Reshaping a minibinder against the toxin RelE

A phenylalanine lay at the heart of the binding site, on a beta strand flanked by helices that offered both nonpolar and charged side chains. The target was the addiction module toxin RelE from Bifidobacterium, and the binder was a 64-residue miniprotein. Every structure and outcome described here was computed, and no binding was measured.

Target sequence: MNSELRRIAFTPEYLQDLKRLKKKHVDVHAIDAAVRAIMQRETSLLATKYRDHALGGQWRGFRELHISGDWLLIYCINDDALTLVLTRTGSHDRLLSSRVDARTIRGYRRL

Starting binder sequence: MKDILFLPGFMPNDEVIIELDLTYEELKEKVKETLKDPDWEIRAIKKNPDGTFILIISRKEKKR

Co-folded model of the target and the binder:
């Protein structure tokens, strides 16, 4: 069936992002479907509905997808640990202004 | 009914890990490892319909 991911890690920043979205009354359950698509390797769905793509620069090794509109989910997969790392989520503008430094971002890839 | 995404009822400020689809023996081993590590605590243990388990742990915000 799959060399499938057996762990999901939530970064502290991701958890903070979720708290923020819930305070704004965003229906954060919309993330569930996207994560399921990642876990099930639904490549076509990710590419079309979610416009999933690789990131560069300080986010090299990460991917982003669009939950809806400008609502993004940033993640990476640590294949050695079979772990999906949910890294950040929120609007494009908020994630661009993130204060998380490059060293911290690179550390997420080893989770 | 895999509720993989949301931490029920709590929002910790530090890292969370969910271990998926553990057998009972794997669960026992992982619980022992977690209880030995002062930096981590167990938040929930859930049972899947197929008899496997889900273990949710989080990093303690202060310790050590």

In the starting model, binder V16, I18 and L20 formed backbone hydrogen bonds with target F10 (the central phenylalanine), I8 and R6, respectively, pairing the two proteins strand to strand. Binder E19 and E26 made salt bridges with target R7 and R6, while the binder's first helix set L5 and F6 against the target's helical surface. Each variant was made from, and compared with, the best design so far, called the reference.

In the F6->I, L20->S variant, the predicted interaction with the target was greatly weakened. Binder F6 had rested against target L18, V28 and H29, and binder L20, in the loop after the first strand, against target R6 and I8. The variant could not be placed reliably on the target. Both mutations shrank nonpolar side chains, which may have undermined the fit, but their effects could not be separated.

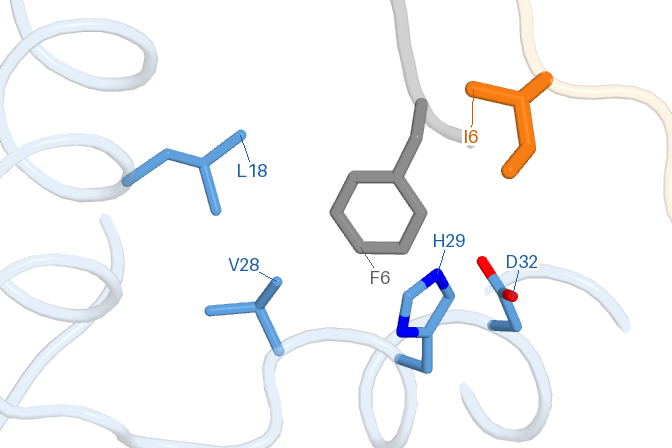
F6->I near target L18, V28, H29 and D32, with the variant laid onto the earlier pose, the old side chain gray, the new one orange and target residues blue. Throughout, dashed lines are the polar contacts of just the one model drawn; a bond that most other predictions lack is treated as absent in the text.

P12->A, applied to the starting binder, yielded a looser predicted binder. This loop proline had only grazed target L15 and K19, and alanine grazed just L15. Elsewhere, binder F6 lost touch with target V28 and H29, and binder M11 with target L18. Proline restricts the backbone, so it probably served to hold its neighbors in position.

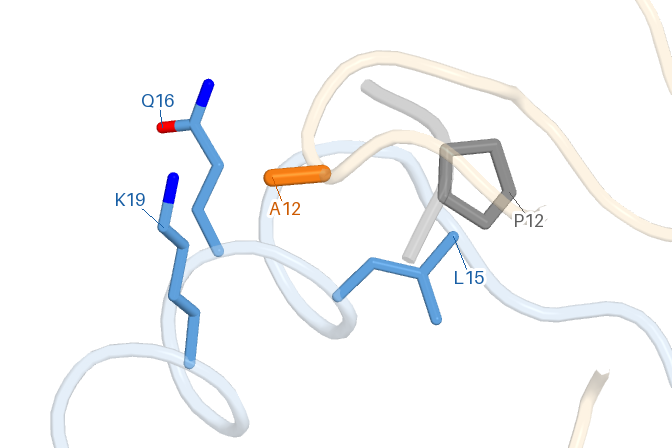
P12->A beside target L15, Q16 and K19.

After L5->H and D21->E, the binder was expected to hold on to the target far more loosely than the reference did. Binder L5 had lain against target I31, D32 and V35, and the loop residue D21 had shared a backbone hydrogen bond with target R6. No dependable arrangement of the complex emerged. A polar ring may have suited that largely nonpolar patch poorly, although either mutation could have been responsible.

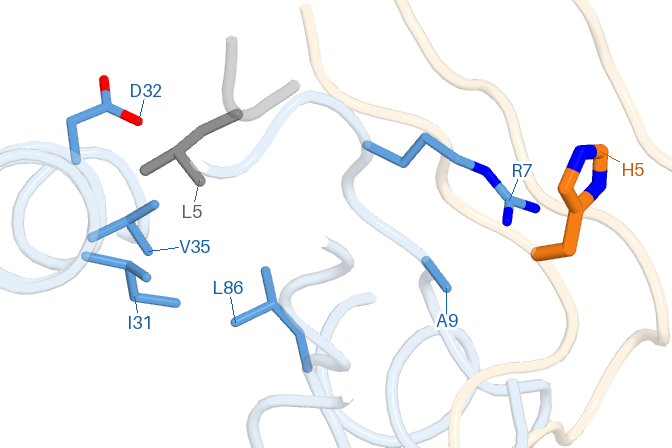
L5->H near target I31, D32 and V35, with the variant laid onto the earlier pose.

In the I18->M variant, the modelled interaction was strengthened, and this design became the reference. Like isoleucine, methionine in the binder's first strand bonded to the backbone of target I8 and leaned on target F10, while binder N13 lost its hydrogen bond to target K19. These contacts did not explain the gain, though a flexible, unbranched chain may have fitted the aromatic ring better.

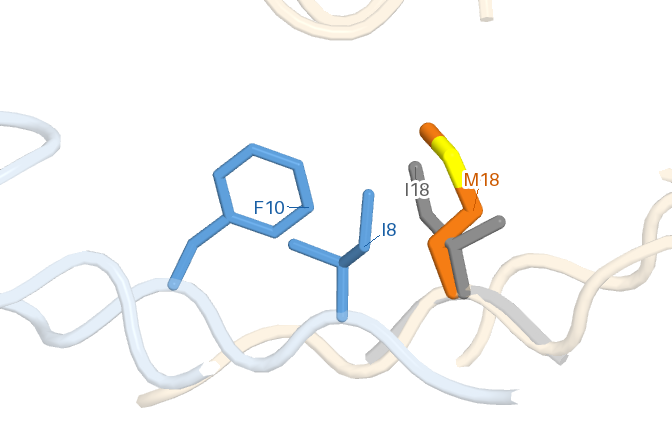
I18->M with target I8 and F10.

N13->D and D14->Q together yielded a binder predicted to be equivalent to the reference. Both loop positions had been at the fringe of the interface, near target P12. Binder D13 now formed a salt bridge with target K19, Q14 stayed marginal, and binder F6 traded target H29 for F10. Exposed salt bridges compete with water, which may be why this one brought no evident benefit.

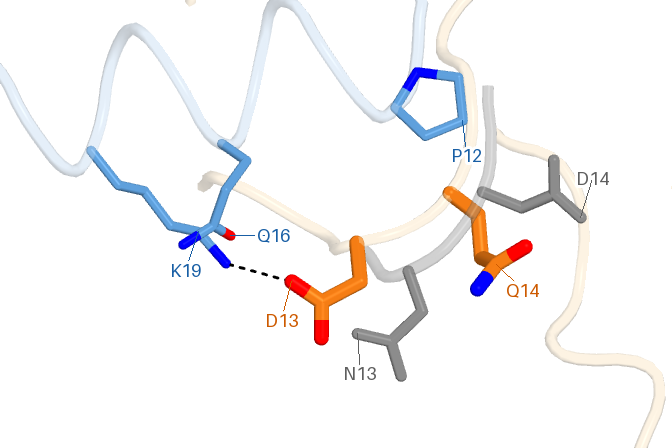
N13->D and D14->Q near target P12, Q16 and K19.

After L5->T, the computed hold on the target was about as tight as before. Leucine in the binder's first helix had contacted target V28, I31 and D32, whereas the smaller threonine only brushed H29 and D32. Binder F6 left target H29, met I8 and V35, and gained a backbone hydrogen bond to D32, perhaps compensating. The I18->M design remained the reference.

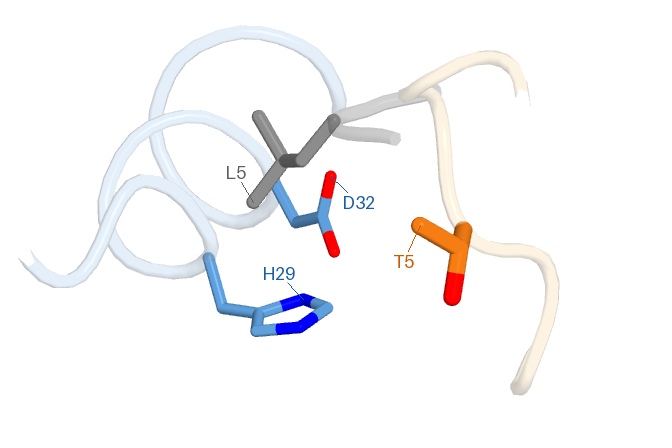
L5->T near target H29 and D32, with the old binder laid onto the new pose.

In the F6->E, N13->L variant, the predicted interaction was weakened. Binder F6 had sat against target H29, but glutamate hardly reached the target, skimming only K22. In the loop, binder L13 gained a contact with target L15. Exchanging an aromatic ring for a charge was a plausible cause of the decline, though neither mutation was tested alone.

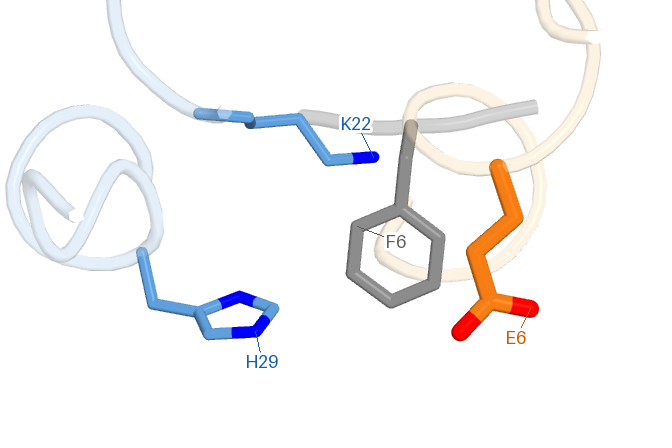
F6->E near target K22 and H29.

E19->Y and L20->F, applied together, yielded a looser binder in the prediction. At the end of the binder's first strand, tyrosine still lay along target R7, but a hydrogen bond replaced the salt bridge. Binder F20 kept the backbone bond to target R6 and extended its contacts to target L5, R7 and M39. Broader contact was therefore not enough, and either the lost charge pair or the extra bulk may have been costly.

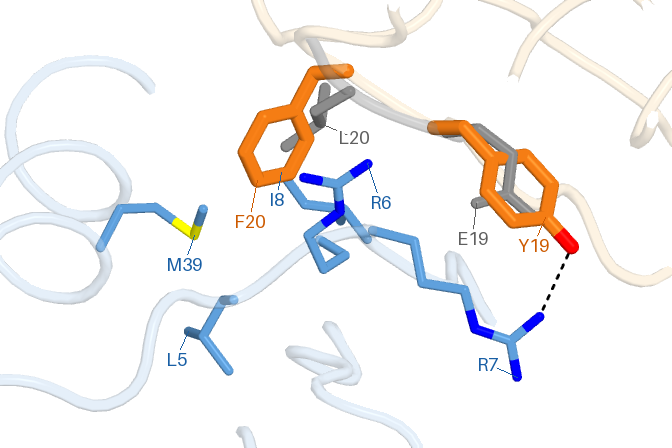
L20->F and E19->Y with target L5, R6, R7, I8 and M39.

After N13->D alone, the binder was expected to hold on about as tightly as the reference. The loop aspartate again paired with target K19, while binder F6 lost target H29 and binder D21 came near the like-charged target E4. The matching outcomes with and without D14->Q suggested that neither mutation mattered much.

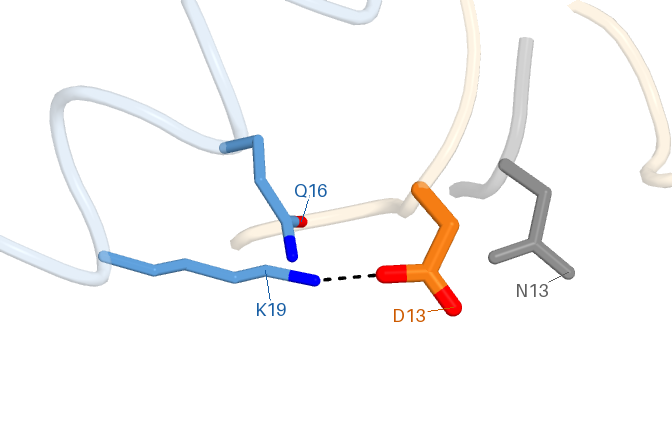
N13->D near target Q16 and K19.

In the E26->Q variant, the modelled interaction was preserved. This residue in the binder's second helix exchanged its salt bridge with target R6 for a hydrogen bond, and binder D21 again approached target E4. A neutral polar partner apparently served the arginine as well as a charged one.

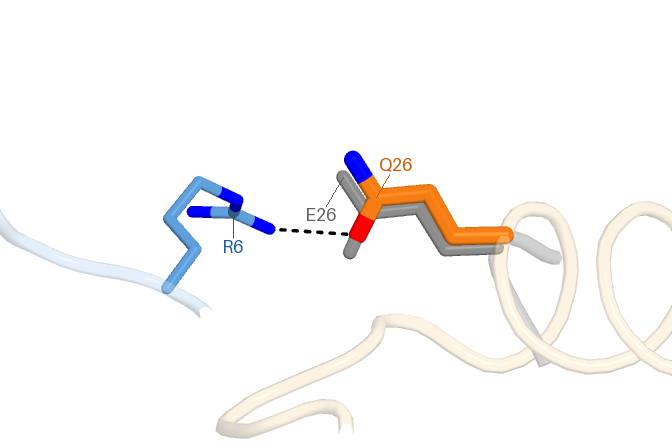
E26->Q with target R6.

E15->L yielded a tighter predicted binder and was carried forward with M18 as the new reference. Glutamate at the start of the binder's first strand had rested on target P12. Leucine instead met L111, the target's last residue, while binder E61 took up contact with target P12 and binder F6 left target H29. Pairing two leucines probably shielded nonpolar surface that a charged side chain suited less well.

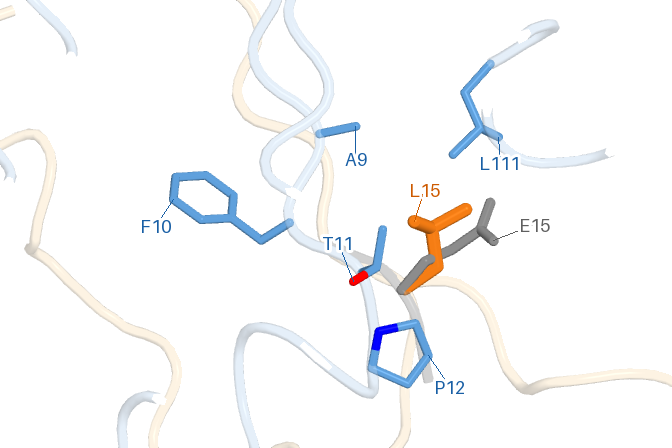
E15->L among target A9, F10, T11, P12 and L111.

After K2->Y and L22->W, the predicted hold on the target was looser than that of the reference. These binder loop residues had made only glancing contact, K2 with target D32 and L22 with target R6. Neither aromatic replacement found a lasting partner. The added bulk thus brought nothing to the interface, but the small contacts lost did not clearly account for the decline.

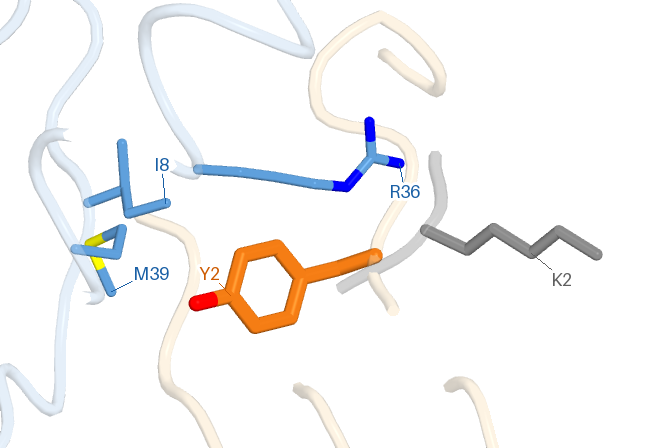
K2->Y near target I8, R36 and M39.

In the L5->T variant of the current reference, the computed interaction was preserved. Binder L5 had by now been resting only on target D32, and threonine replaced that contact with a hydrogen bond. A hydroxyl group is a natural partner for aspartate, but the exchange appeared to be an even one and was not retained.

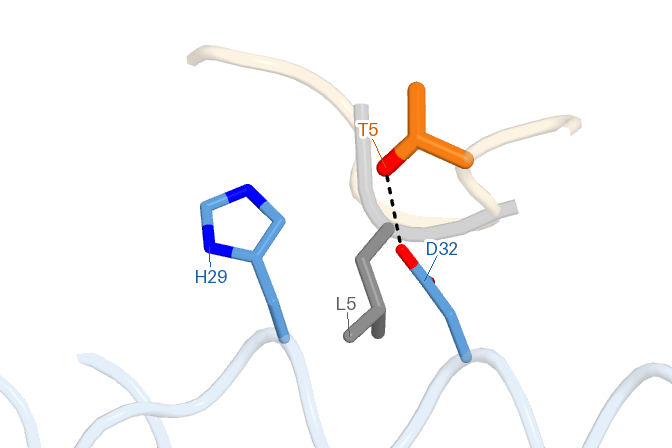
L5->T near target H29 and D32, with the old binder laid onto the new pose.

I4->F yielded a binder predicted to match the reference. Isoleucine in the binder's first helix had scarcely reached target F10 and D32, whereas phenylalanine settled against target I8, V35 and R36. Binder L20 gained a backbone hydrogen bond to target R6, but binder D3 moved close to target D32. Repulsion between these aspartates may have offset the added contacts.

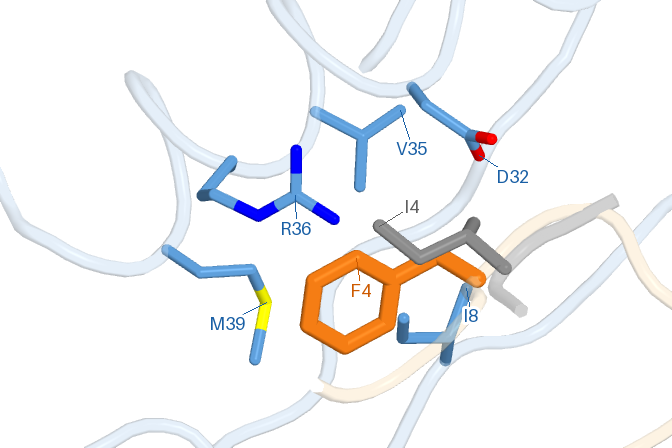
I4->F among target I8, D32, V35, R36 and M39.

After N13->D on this reference, the expected grip on the target was about the same. Both asparagine and aspartate stayed at the rim, lightly touching target P12 and Q16. The salt bridge to target K19 did not reappear, suggesting that it had never been a firm anchor.

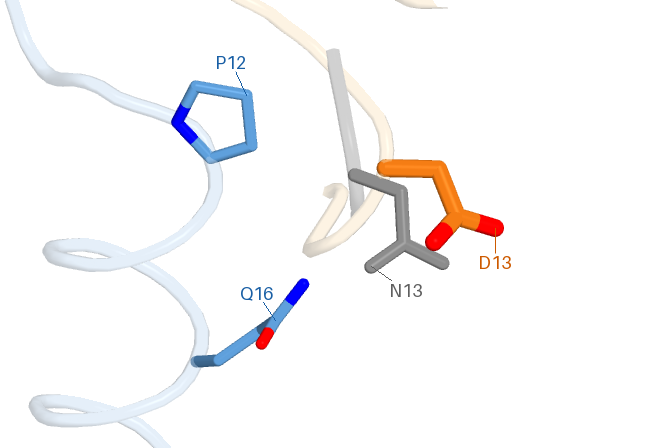
N13->D near target P12 and Q16.

In the M1->E variant, the predicted interaction was preserved. The binder's first residue had lacked a steady partner, and glutamate only skirted target R36. Binder I17 lost contact with target R7, while binder K30 moved away from that like charge. Chain ends are often mobile, which may have limited what a charge there could contribute.

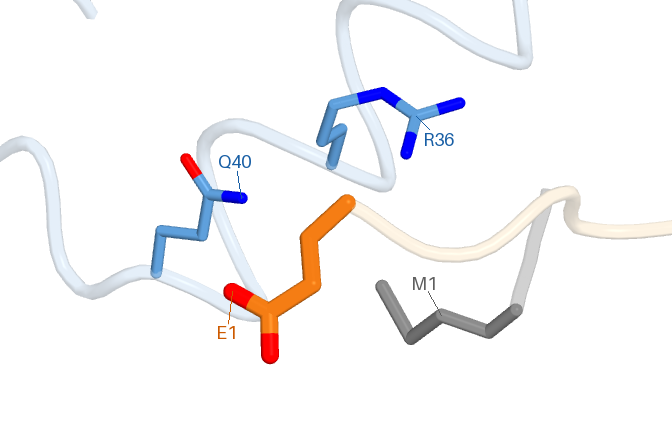
M1->E near target R36 and Q40, with the old binder laid onto the new pose.

L5->T and P8->V, applied together, yielded a tighter modelled binder, which became the reference. In the binder's first helix, P8 had made no steady contact, but valine nestled against target F10 and L15. Where binder L5 had touched only target D32, threonine hydrogen-bonded to it through both backbone and side chain and also reached target L18 and V28. Binder I4 joined target I8 and F10, although binder D3 drew near target D32.

Since L5->T alone had been neutral, the gain appeared to require V8, either by itself or in cooperation with T5. Replacing proline restored a backbone amide and may have allowed the helix to reseat.

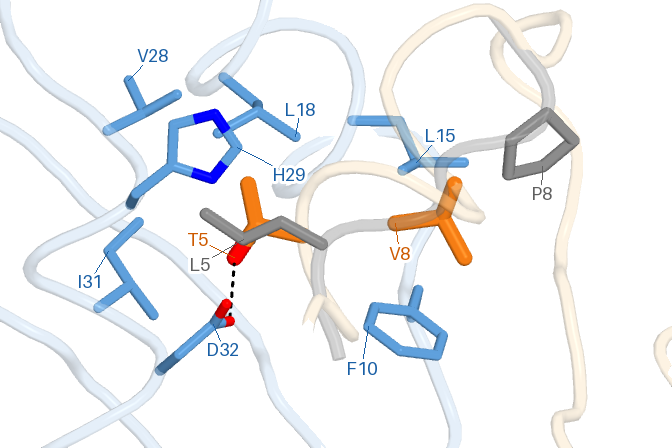
L5->T and P8->V among target F10, L15, L18, V28 and D32.

After L22->Y, the binder was predicted to hold on more loosely than the reference. Tyrosine in this loop lay against target R6, which leucine had only brushed, and binder L20 gained a backbone hydrogen bond to the same arginine. However, binder G9 lost its backbone hydrogen bond to target K22. As in the earlier variant containing W22, an aromatic ring may have been awkward for the loop to accommodate.

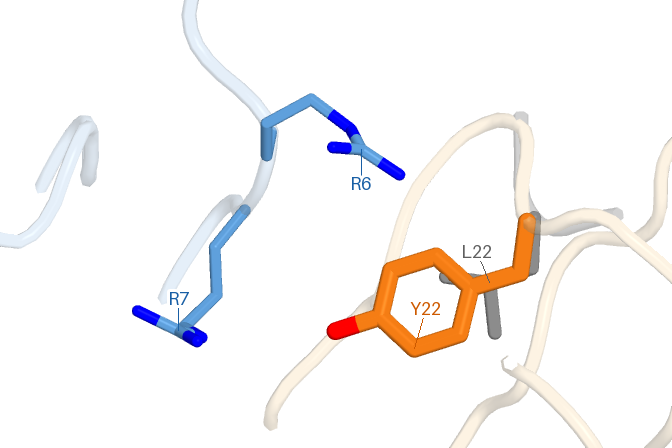
L22->Y beside target R6 and R7.

In the L15->K variant, the computed interaction was greatly weakened. Lysine in the binder's first strand still touched target L111 and also reached target P12. Binder T5 and N13 found new contacts, but the binder lost those of I4 with target I8, T5's hydrogen bond to target D32, and G9's to target K22. Leucine had now outperformed both an acidic and a basic residue, suggesting that this spot disfavored charge, although the contacts did not fully explain so large a drop.

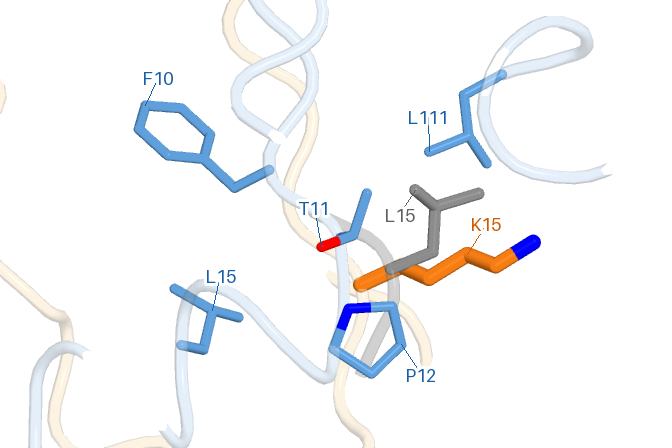
L15->K among target F10, T11, P12, L15 and L111.

The best design overall carried L5->T, P8->V, E15->L and I18->M. It was predicted to bind far better than the starting design, with a confidently modelled interface.

Final binder sequence: MKDITFLVGFMPNDLVIMELDLTYEELKEKVKETLKDPDWEIRAIKKNPDGTFILIISRKEKKR

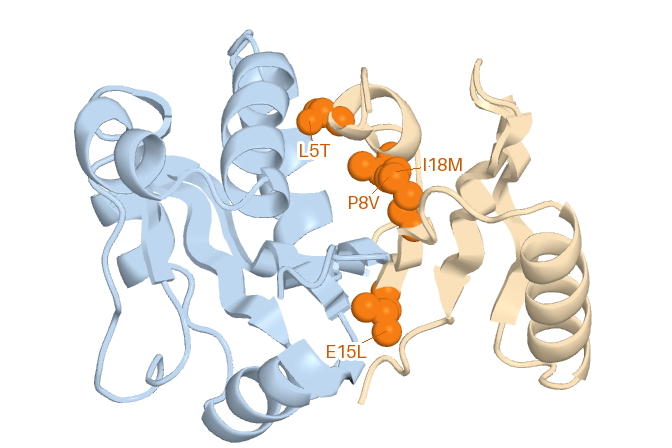
The final complex, with the target pale blue, the binder pale orange and side chains that differ from the start shown as orange spheres.

Taken together, the predictions favored a binder that paired its backbone at positions 16, 18 and 20 with target F10, I8 and R6, and surrounded target F10 with nonpolar side chains, here I4, V8, V16 and M18. Methionine was preferred to isoleucine at binder position 18, and position 15 called for leucine against target L111. In the binder's first helix, a small hydrogen-bonding threonine at position 5 suited target D32 when accompanied by valine at position 8. The target's arginines were met by polar partners, with binder E19 facing R7 and either glutamate or glutamine at position 26 facing R6.

The predictions disfavored charge at binder position 15, replacement of the loop proline at 12 by alanine, and aromatic bulk at 22. Variants that replaced binder F6 or L20, or introduced histidine at 5, also fared poorly, though always alongside a second mutation. Added charges at binder positions 1 and 13 brought no predicted gain, and more contact did not by itself mean tighter predicted binding.